# Antibody variants against a DUF6881 domain protein

The target is a DUF6881 domain-containing protein from Pseudomonadota, and the sequence shown may be one domain of it. The binding site combines strands, several loops and part of a helix, with acidic residues alongside a hydrophobic patch.

Target sequence: MRFLKVKWNHAHADEPHLIFQEVDGGSWETRKVELFKGGAVCGYASKAADVGDSILSDQPIPSIEAINASGEFDAEPITQEAFERVWVWAINAQGLQA

The starting binder is an antibody Fv: VH: QVQLVQSGAEVKKPGASVKVSCKASGYTFTNFAINWVRQATGQGLEWMGWMVPRDGSTGYAQKFQGRVTMTRNTSISTAYMELSSLRSEDTAVYYCARGVISWIISRRPGKGVWGQGTTVTVSS VL: QSVLTQPPSVSAAPGQKVTISCSGSSSNIGSNGVYWYQQLPGTAPKLLIYSNRYRQSGIPDRFSGSKSGTSATLGITGLQTGDEADYYCGTKDNSGTRTFVFGGGTKLTVL

This is the structural model for those sequences.
Amino acid sequence: MRFLKVKWNHAHADEPHLIFQEVDGGSWETRKVELFKGGAVCGYASKAADVGDSILSDQPIPSIEAINASGEFDAEPITQEAFERVWVWAINAQGLQA
Amino acid sequence: QVQLVQSGAEVKKPGASVKVSCKASGYTFTNFAINWVRQATGQGLEWMGWMVPRDGSTGYAQKFQGRVTMTRNTSISTAYMELSSLRSEDTAVYYCARGVISWIISRRPGKGVWGQGTTVTVSS
Amino acid sequence: QSVLTQPPSVSAAPGQKVTISCSGSSSNIGSNGVYWYQQLPGTAPKLLIYSNRYRQSGIPDRFSGSKSGTSATLGITGLQTGDEADYYCGTKDNSGTRTFVFGGGTKLTVL
Repeated sequence: MRFLKVKWNHAHADEPHLIFQEVDGGSWETRKVELFKGGAVCGYASKAADVGDSILSDQPIPSIEAINASGEFDAEPITQEAFERVWVWAINAQGLQA
Repeated sequence: QVQLVQSGAEVKKPGASVKVSCKASGYTFTNFAINWVRQATGQGLEWMGWMVPRDGSTGYAQKFQGRVTMTRNTSISTAYMELSSLRSEDTAVYYCARGVISWIISRRPGKGVWGQGTTVTVSS
Repeated sequence: QSVLTQPPSVSAAPGQKVTISCSGSSSNIGSNGVYWYQQLPGTAPKLLIYSNRYRQSGIPDRFSGSKSGTSATLGITGLQTGDEADYYCGTKDNSGTRTFVFGGGTKLTVL
């Protein structure tokens, strides 16, 4: 398992600013949290549930180096603990239980 | 509009290679994987592999491992599939197809789009 | 034999409902989102449904998808003669040597 924090550099108010991803050893996304600028939850997804317009990727997640190559995104690895804090916060903010 | 335009039909002899191109337009090429699928006459769809344009990573169906290479040129938004050591059984229509969900952004799912197909005929 | 099993054909009259099943295993349908494709005669396939139940933009709501356990179902209501086509299910397969698999296809005839 690897965990990513991805900042999406854009000026659109209605698109997520931060995307948190849990990615398995085959490079498949297994959980995702999307946040607006300011920290409000756009949505979240797992195999068990999808909330808002958030759906798990149907394609493998690229390497951090490839994500960062264009300047459109700024990705960094995060700890499992850091991801879980965001995950728990997101599901409570949307009123759903994991 | 999202579009995938493939190269034209090919006629090949057994043992040759073929390289099919798939030019993308109307979307950010590096945000969606390209799949390659073939269909022999009167047969079902057969998945060959995927390629991630952002880093060039690939996954191939075991049947084609060792004979297929999937690549891209991001500067011209074009994906390629090359199949080597062709046999008569490789005669089919070859399609490229874009996934509907980007690798990162799911709030605005894209359009699952297929190329028009490229007929490859392998005959002696 | 396809990893995903579909009936070879189904038929129904105009205006009726039909369902097309897709049976798999825990390593594919049971663990991954299911896709449905329509292929009209002589054309490239077209995506109808992704991730079990979501319709692609422009697909009428008389097309629906669902999944239960290791089986998925495409439902079509209000059948029209233009719905005559081959229908394929597809999904990721976690069982080692494959990453995506299609069902064998179902020919829909509208009588």

All structures and binding effects here are computed, and only experiments could confirm them. Binder residues carry H: or L: for the heavy or light chain, and target residues have no prefix. Numbering runs sequentially along each chain and follows no antibody scheme. Each round mutates the running best, initially the starting design, and is compared with it.

## Round 1: H:Ile101→Leu and H:Ile105→Leu

H:Ile101→Leu and H:Ile105→Leu, both in CDR-H3, are together expected to make little difference. H:Leu101 keeps the packing on Asp58 and the backbone hydrogen bond to Gln59 but loses Ile55, while H:Leu105 rests on Trp8 as the isoleucine does. Leucine has the same size and hydrophobic character, which probably explains the tolerance. Neither mutation is kept.

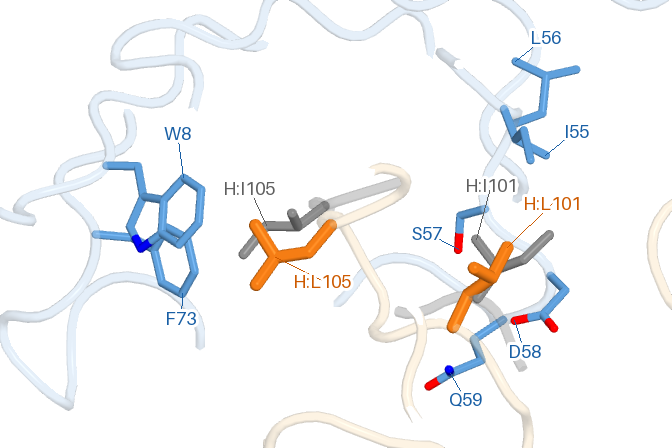
H:Ile101→Leu and H:Ile105→Leu, with old side chains in gray, new ones in orange, and target residues including Trp8, Ile55, Asp58 and Gln59 in blue. Only one of the repeated predictions is pictured each time, with dashes for its possible hydrogen bonds; the discussion ignores those that don't recur across predictions.

## Round 2: H:Ile105→Val

No real change is expected from H:Ile105→Val. The shorter side chain gives up the packing on Trp8 and only grazes that ring, Glu15, Lys32 and Glu34. Nearby, H:Arg108 gains a salt bridge to Asp14. Either the lost packing matters little or the bridge offsets it, and the running best stays.

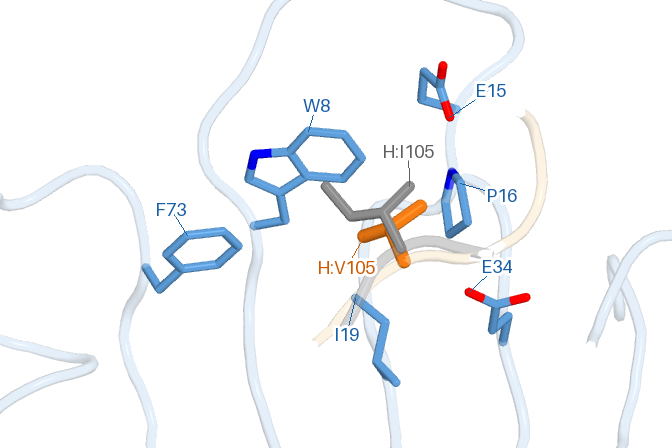
H:Ile105→Val among Trp8, Glu15, Pro16 and Glu34.

## Round 3: H:Asp55→Tyr

H:Asp55→Tyr is expected to hurt badly. This CDR-H2 aspartate lies against Pro62 and Ala66 and hydrogen-bonds to the backbone of Ser63. The variant cannot be placed reliably on the target, so its contacts are unknown. A short carboxylate suits an exposed backbone amide near the start of a helix, and a large ring probably cannot take over that role. The aspartate stays.

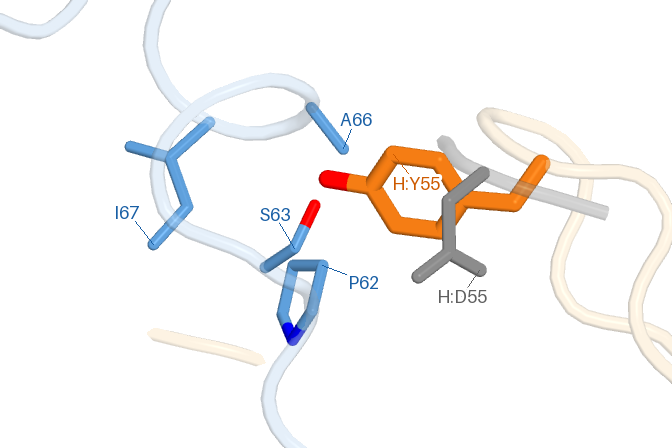
H:Asp55→Tyr beside Pro62, Ser63, Ala66 and Ile67.

## Round 4: H:Ser106→Gly, L:Ser31→Leu and L:Ser51→Leu

Combining H:Ser106→Gly, L:Ser31→Leu and L:Ser51→Leu is expected to hurt. H:Ser106, in CDR-H3, hydrogen-bonds to Glu34 and the Ile55 backbone and also packs against Ile55. L:Ser31 in CDR-L1 only brushes Lys47, as L:Ser51 in CDR-L2 does Ile55. The variant's pose is uncertain. Losing the H:Ser106 hydroxyl is a plausible cause, but the leucines may contribute, and all three mutations are dropped.

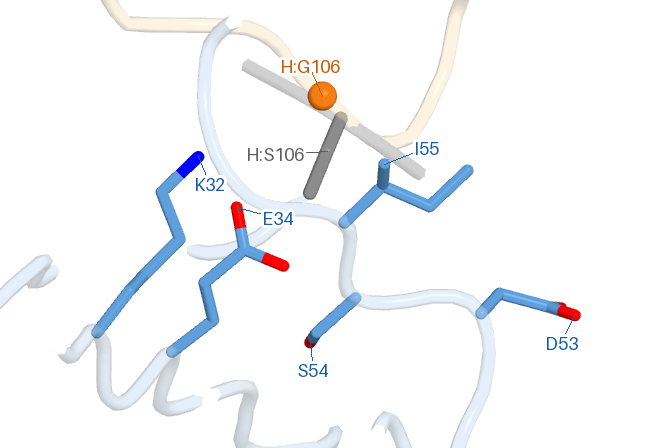
H:Ser106→Gly with Lys32, Glu34 and Ile55.

## Round 5: L:Arg53→Val

L:Arg53→Val is expected to be about neutral. The CDR-L2 arginine forms a salt bridge with Asp50, whereas valine makes no lasting contact with the target. The bridge therefore seems to add little, as is common where water competes for charged groups. The running best is unchanged.

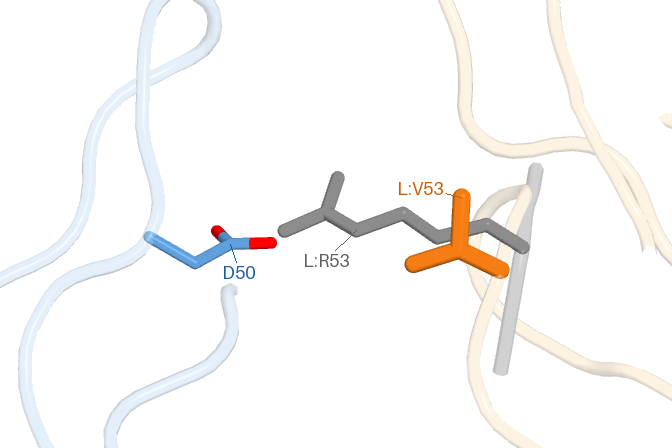
L:Arg53→Val near Asp50.

## Round 6: H:Ser106→Phe

On its own, H:Ser106→Phe is expected to hurt. Phenylalanine has no hydroxyl to offer Glu34 or the Ile55 backbone, and its ring may also crowd them. This remains an inference, because the variant has no dependable pose. Serine is retained.

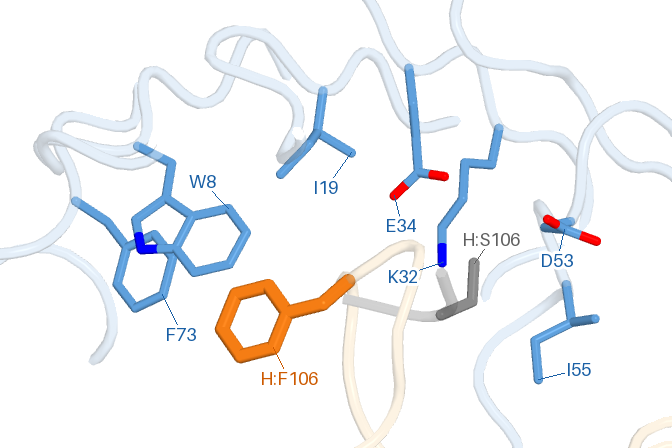
H:Ser106→Phe among Trp8, Lys32, Glu34 and Ile55.

## Round 7: H:Asp55→Arg and L:Ser31→Met

The pair H:Asp55→Arg and L:Ser31→Met is expected to hurt severely. Arginine puts a long, positive hydrogen-bond donor where aspartate accepts a bond from the Ser63 backbone, while methionine replaces a serine that hardly reaches Lys47. How the variant sits is unclear. Round 3 makes the loss of H:Asp55 the likelier cause, though the effects are not separated here. Both are discarded.

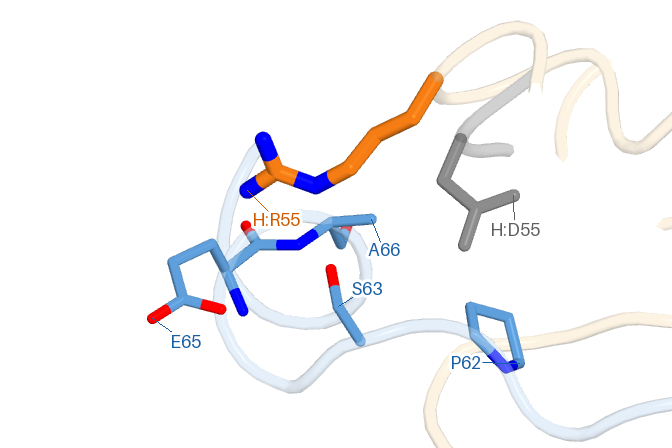
H:Asp55→Arg, laid onto the earlier design's pose, with Pro62, Ser63, Glu65 and Ala66.

## Round 8: H:Ile105→Ser

H:Ile105→Ser is expected to help. Serine keeps the contact with Trp8, adds one with Pro16 and hydrogen-bonds to Glu15. Along the loop, H:Ile101 reaches Ser57, H:Ile104 meets Trp8 and the H:Ser106 backbone bonds to Glu34, although H:Arg107 loses Asp53. Since the leucine and valine variants change little, the gain probably comes from placing a small polar group beside Glu15. This variant becomes the running best.

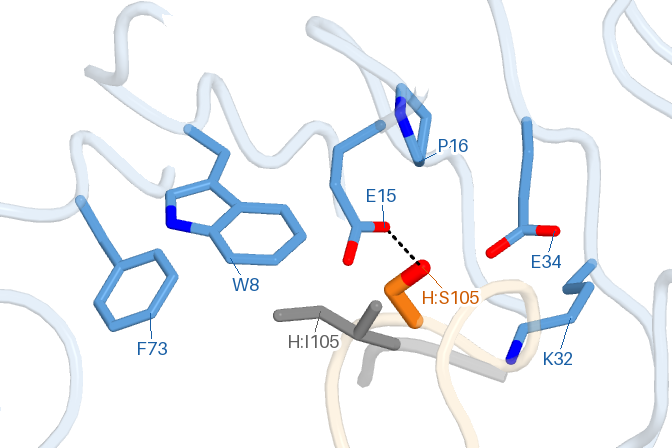
H:Ile105→Ser with Trp8, Glu15, Pro16 and Glu34.

## Round 9: L:Ser31→Gly

With L:Ser31→Gly, predicted binding stays about level. Serine and glycine alike only skim Lys47, suggesting that this side chain does little at the interface. A new hydrogen bond from H:Ser105 to Glu34 brings no evident benefit, and the mutation is not kept.

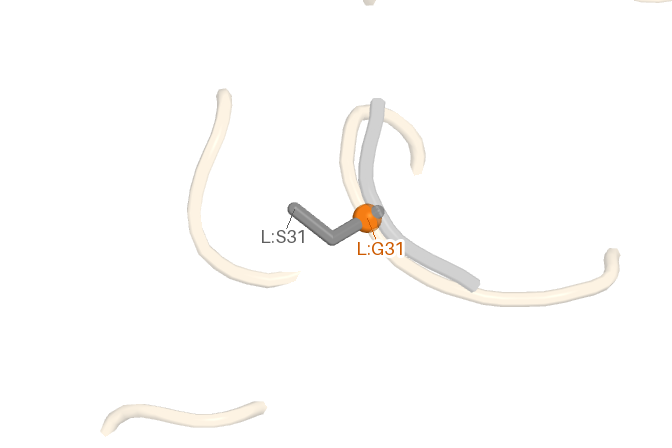
L:Ser31→Gly, with no target residue close enough to be drawn.

## Round 10: H:Val52→Tyr and H:Ser106→Asn

Together, H:Val52→Tyr and H:Ser106→Asn are expected to hurt a great deal. In the running best, H:Val52 of CDR-H2 sits on Pro60, while H:Ser106 bonds to Glu34 and the backbones of Asp53 and Ile55. Either larger replacement could disturb a close fit, but the variant has no trustworthy pose and the loss cannot be assigned to one of them. Neither is carried forward.

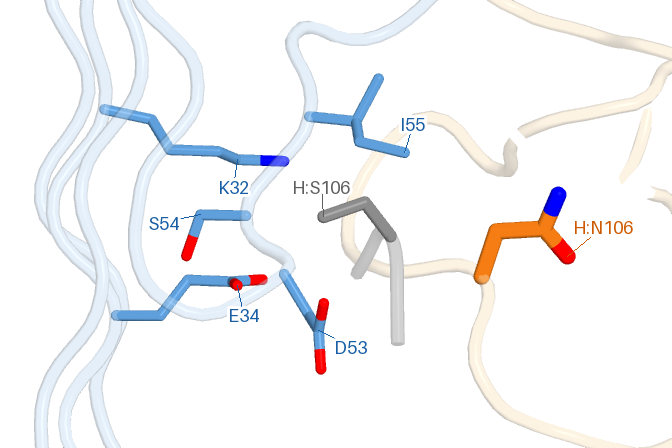
H:Ser106→Asn beside Glu34, Asp53, Ser54 and Ile55.

## Round 11: L:Arg53→Tyr

L:Arg53→Tyr is expected neither to help nor to hurt. The salt bridge to Asp50 gives way to a glancing contact, and H:Ser105 gains a bond to Glu34. As with valine, the positive charge appears dispensable. The running best keeps its arginine.

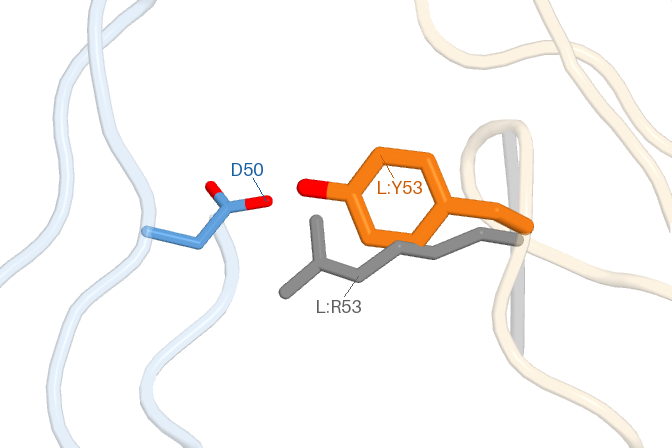
L:Arg53→Tyr near Asp50.

## Round 12: H:Ser102→Asp, H:Ser106→Met and L:Lys92→Asn

As a set, H:Ser102→Asp, H:Ser106→Met and L:Lys92→Asn are expected to hurt. H:Met106 still touches Ile55 but makes none of the serine's hydrogen bonds. In CDR-L3, L:Asn92 loses the lysine's contact with Trp28, while H:Asp102 in CDR-H3 remains at the fringe of Ser57 and Gln59.

Elsewhere, H:Ser105 lets go of Glu15 and Pro16, and H:Val100 of Asp58, although H:Ile104 gains a backbone bond to Lys32 and L:Arg98 meets Trp28. The lost CDR-H3 hydrogen bonds may explain the result, but no mutation is isolated. The set is dropped.

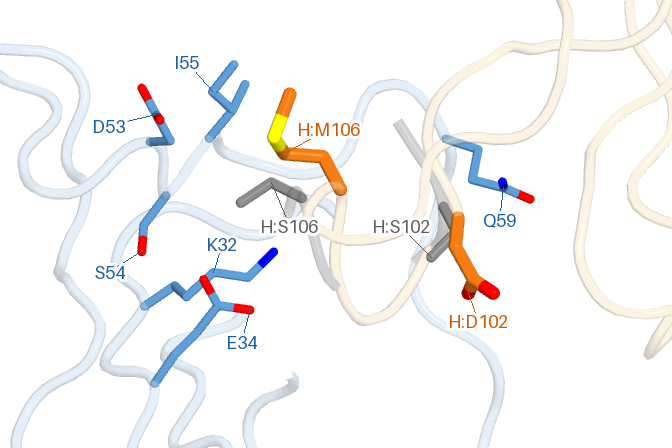
H:Ser106→Met and H:Ser102→Asp with Glu34, Ile55 and Gln59.

## Round 13: H:Arg107→Tyr

In CDR-H3, H:Arg107→Tyr is expected to help. Arginine lies along Pro16, Phe36 and Cys42 and bonds to the Gly52 backbone. Tyrosine keeps Pro16 and Phe36, trades Cys42 for Glu34 and Asp53, and bonds to the Gly43 backbone instead. A rigid aromatic ring may suit the proline and phenylalanine better than a flexible charged chain does.

H:Arg108 also gains packing on Asp14 and L:Arg98 a bond to the Gly26 backbone, while L:Tyr54 stops packing on Asp50. The mutation joins the running best.

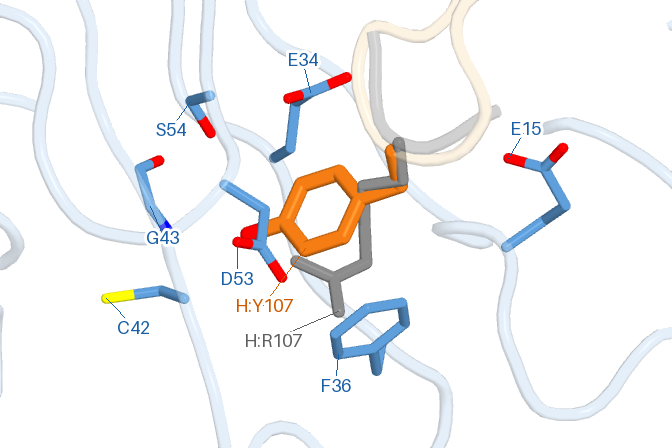
H:Arg107→Tyr among Glu34, Phe36, Cys42, Gly43 and Asp53.

## Round 14: H:Arg54→Leu, H:Arg108→Ser and L:Lys92→Phe

Combining H:Arg54→Leu, H:Arg108→Ser and L:Lys92→Phe is expected to help. In CDR-H2, H:Leu54 gives up Phe73 and a salt bridge to Glu72, keeps Pro62 and Ala66, and adds Ile67. In CDR-H3, H:Ser108 hydrogen-bonds to Glu15, replacing an arginine that packs there and forms a salt bridge with Asp14. L:Phe92 retains Trp28 and also reaches Asp58.

H:Ile101 gains contact with Leu56 and a backbone-to-backbone bond with Asp58, while the bonds from H:Ser106 to Asp53 and from L:Arg98 to Gly26 disappear. Better nonpolar packing may outweigh the lost bridges, though the credit cannot be divided. All three are carried forward.

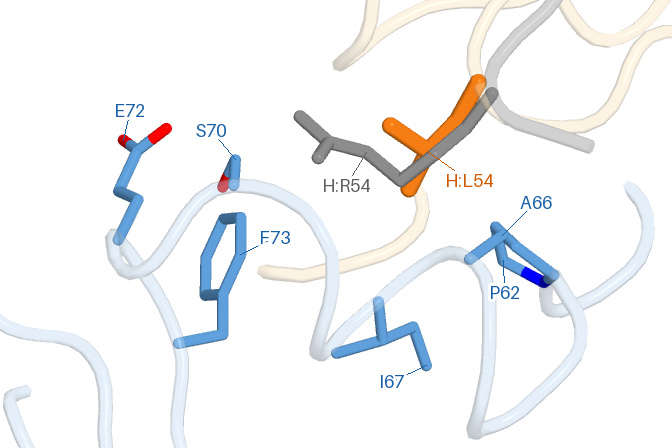
H:Arg54→Leu with Pro62, Ala66, Ile67, Glu72 and Phe73.

## Round 15: H:Ser106→Asn

Made alone, H:Ser106→Asn is expected to hurt sharply. Asparagine touches Ile55 and bonds to the Asp53 backbone, but loses the serine's hydrogen bonds to Glu34 and the Ile55 backbone. H:Tyr107 also comes off Glu34, and H:Ile101 loses the contacts gained in round 14. Polarity alone seems insufficient here: the site probably needs the short reach and geometry of the serine hydroxyl. The running best stands.

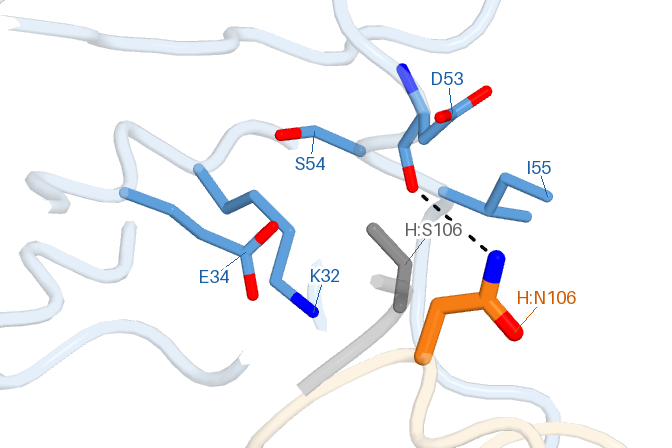
H:Ser106→Asn among Lys32, Glu34, Asp53 and Ile55.

## Round 16: H:Gly110→Arg and L:Arg98→Lys

The pair H:Gly110→Arg and L:Arg98→Lys is expected to help. Where the CDR-H3 glycine has no stable contact, H:Arg110 bonds to the Asp53 backbone and lies against Ile55. In CDR-L3, L:Lys98 keeps the arginine's packing on Trp28 but sits near Lys47, a potentially repulsive neighbor.

H:Val52 gains Pro62, while H:Ile101 loses Leu56 and its backbone-to-backbone bond with Asp58, and L:Ser51 loses Ile55. The reach of H:Arg110 is a plausible source of the gain, but neither mutation is tested alone. Both are kept.

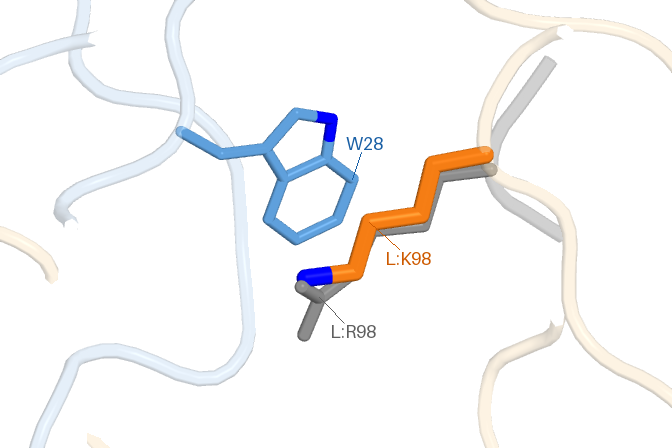
L:Arg98→Lys beside Trp28.

## The best design of the series

The top-ranked variant carries H:Arg54→Leu, H:Ile105→Ser, H:Arg107→Tyr, H:Arg108→Ser, H:Gly110→Arg, L:Lys92→Phe and L:Arg98→Lys. It is predicted to bind far better than the starting design, and its interface is modelled with confidence.

Final sequence: VH: QVQLVQSGAEVKKPGASVKVSCKASGYTFTNFAINWVRQATGQGLEWMGWMVPLDGSTGYAQKFQGRVTMTRNTSISTAYMELSSLRSEDTAVYYCARGVISWISSYSPRKGVWGQGTTVTVSS VL: QSVLTQPPSVSAAPGQKVTISCSGSSSNIGSNGVYWYQQLPGTAPKLLIYSNRYRQSGIPDRFSGSKSGTSATLGITGLQTGDEADYYCGTFDNSGTKTFVFGGGTKLTVL

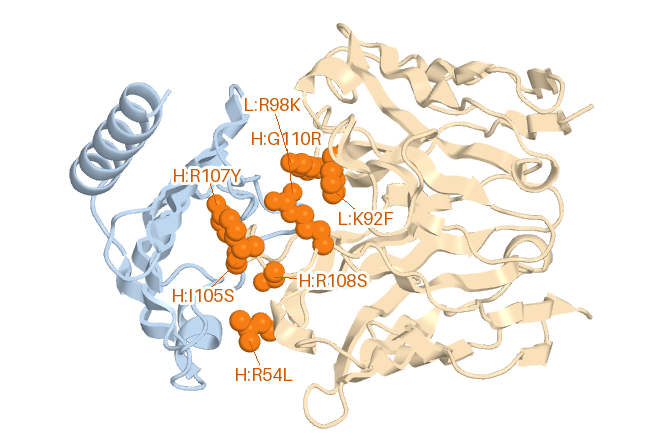
The whole final complex, with the target in pale blue, the binder in pale orange and the side chains that differ from the start as orange spheres.

## What this target wants from a binder

The predictions favor an interface led by CDR-H3. Hydrophobic H:Trp103 and H:Ile104 cover the patch formed by Val6, Trp8, Ile19, Ile61, Ile67 and Phe73, though neither is varied here, and the H:Ile101 backbone holds Asp58 and Gln59. Small hydroxyl side chains suit the adjacent acidic residues, with H:Ser105 facing Glu15 and H:Ser106 linking Glu34 to the Ile55 backbone. Aromatic H:Tyr107 is preferred to arginine against Pro16 and Phe36.

CDR-H2 supplies nonpolar packing from Pro60 to Ile67 and a short hydrogen-bond acceptor, H:Asp55, for the Ser63 backbone. Nonpolar H:Leu54 and L:Phe92, small polar H:Ser108, and long basic H:Arg110 and L:Lys98 are favored only as parts of combinations.

The predictions argue most strongly against replacing H:Ser106, even with another polar residue, or putting a bulky side chain in place of H:Asp55. Salt bridges from H:Arg54, H:Arg108 and L:Arg53 appear expendable. Despite this site's acidity, close packing and well-placed hydrogen bonds are expected to matter more than pairing up charges.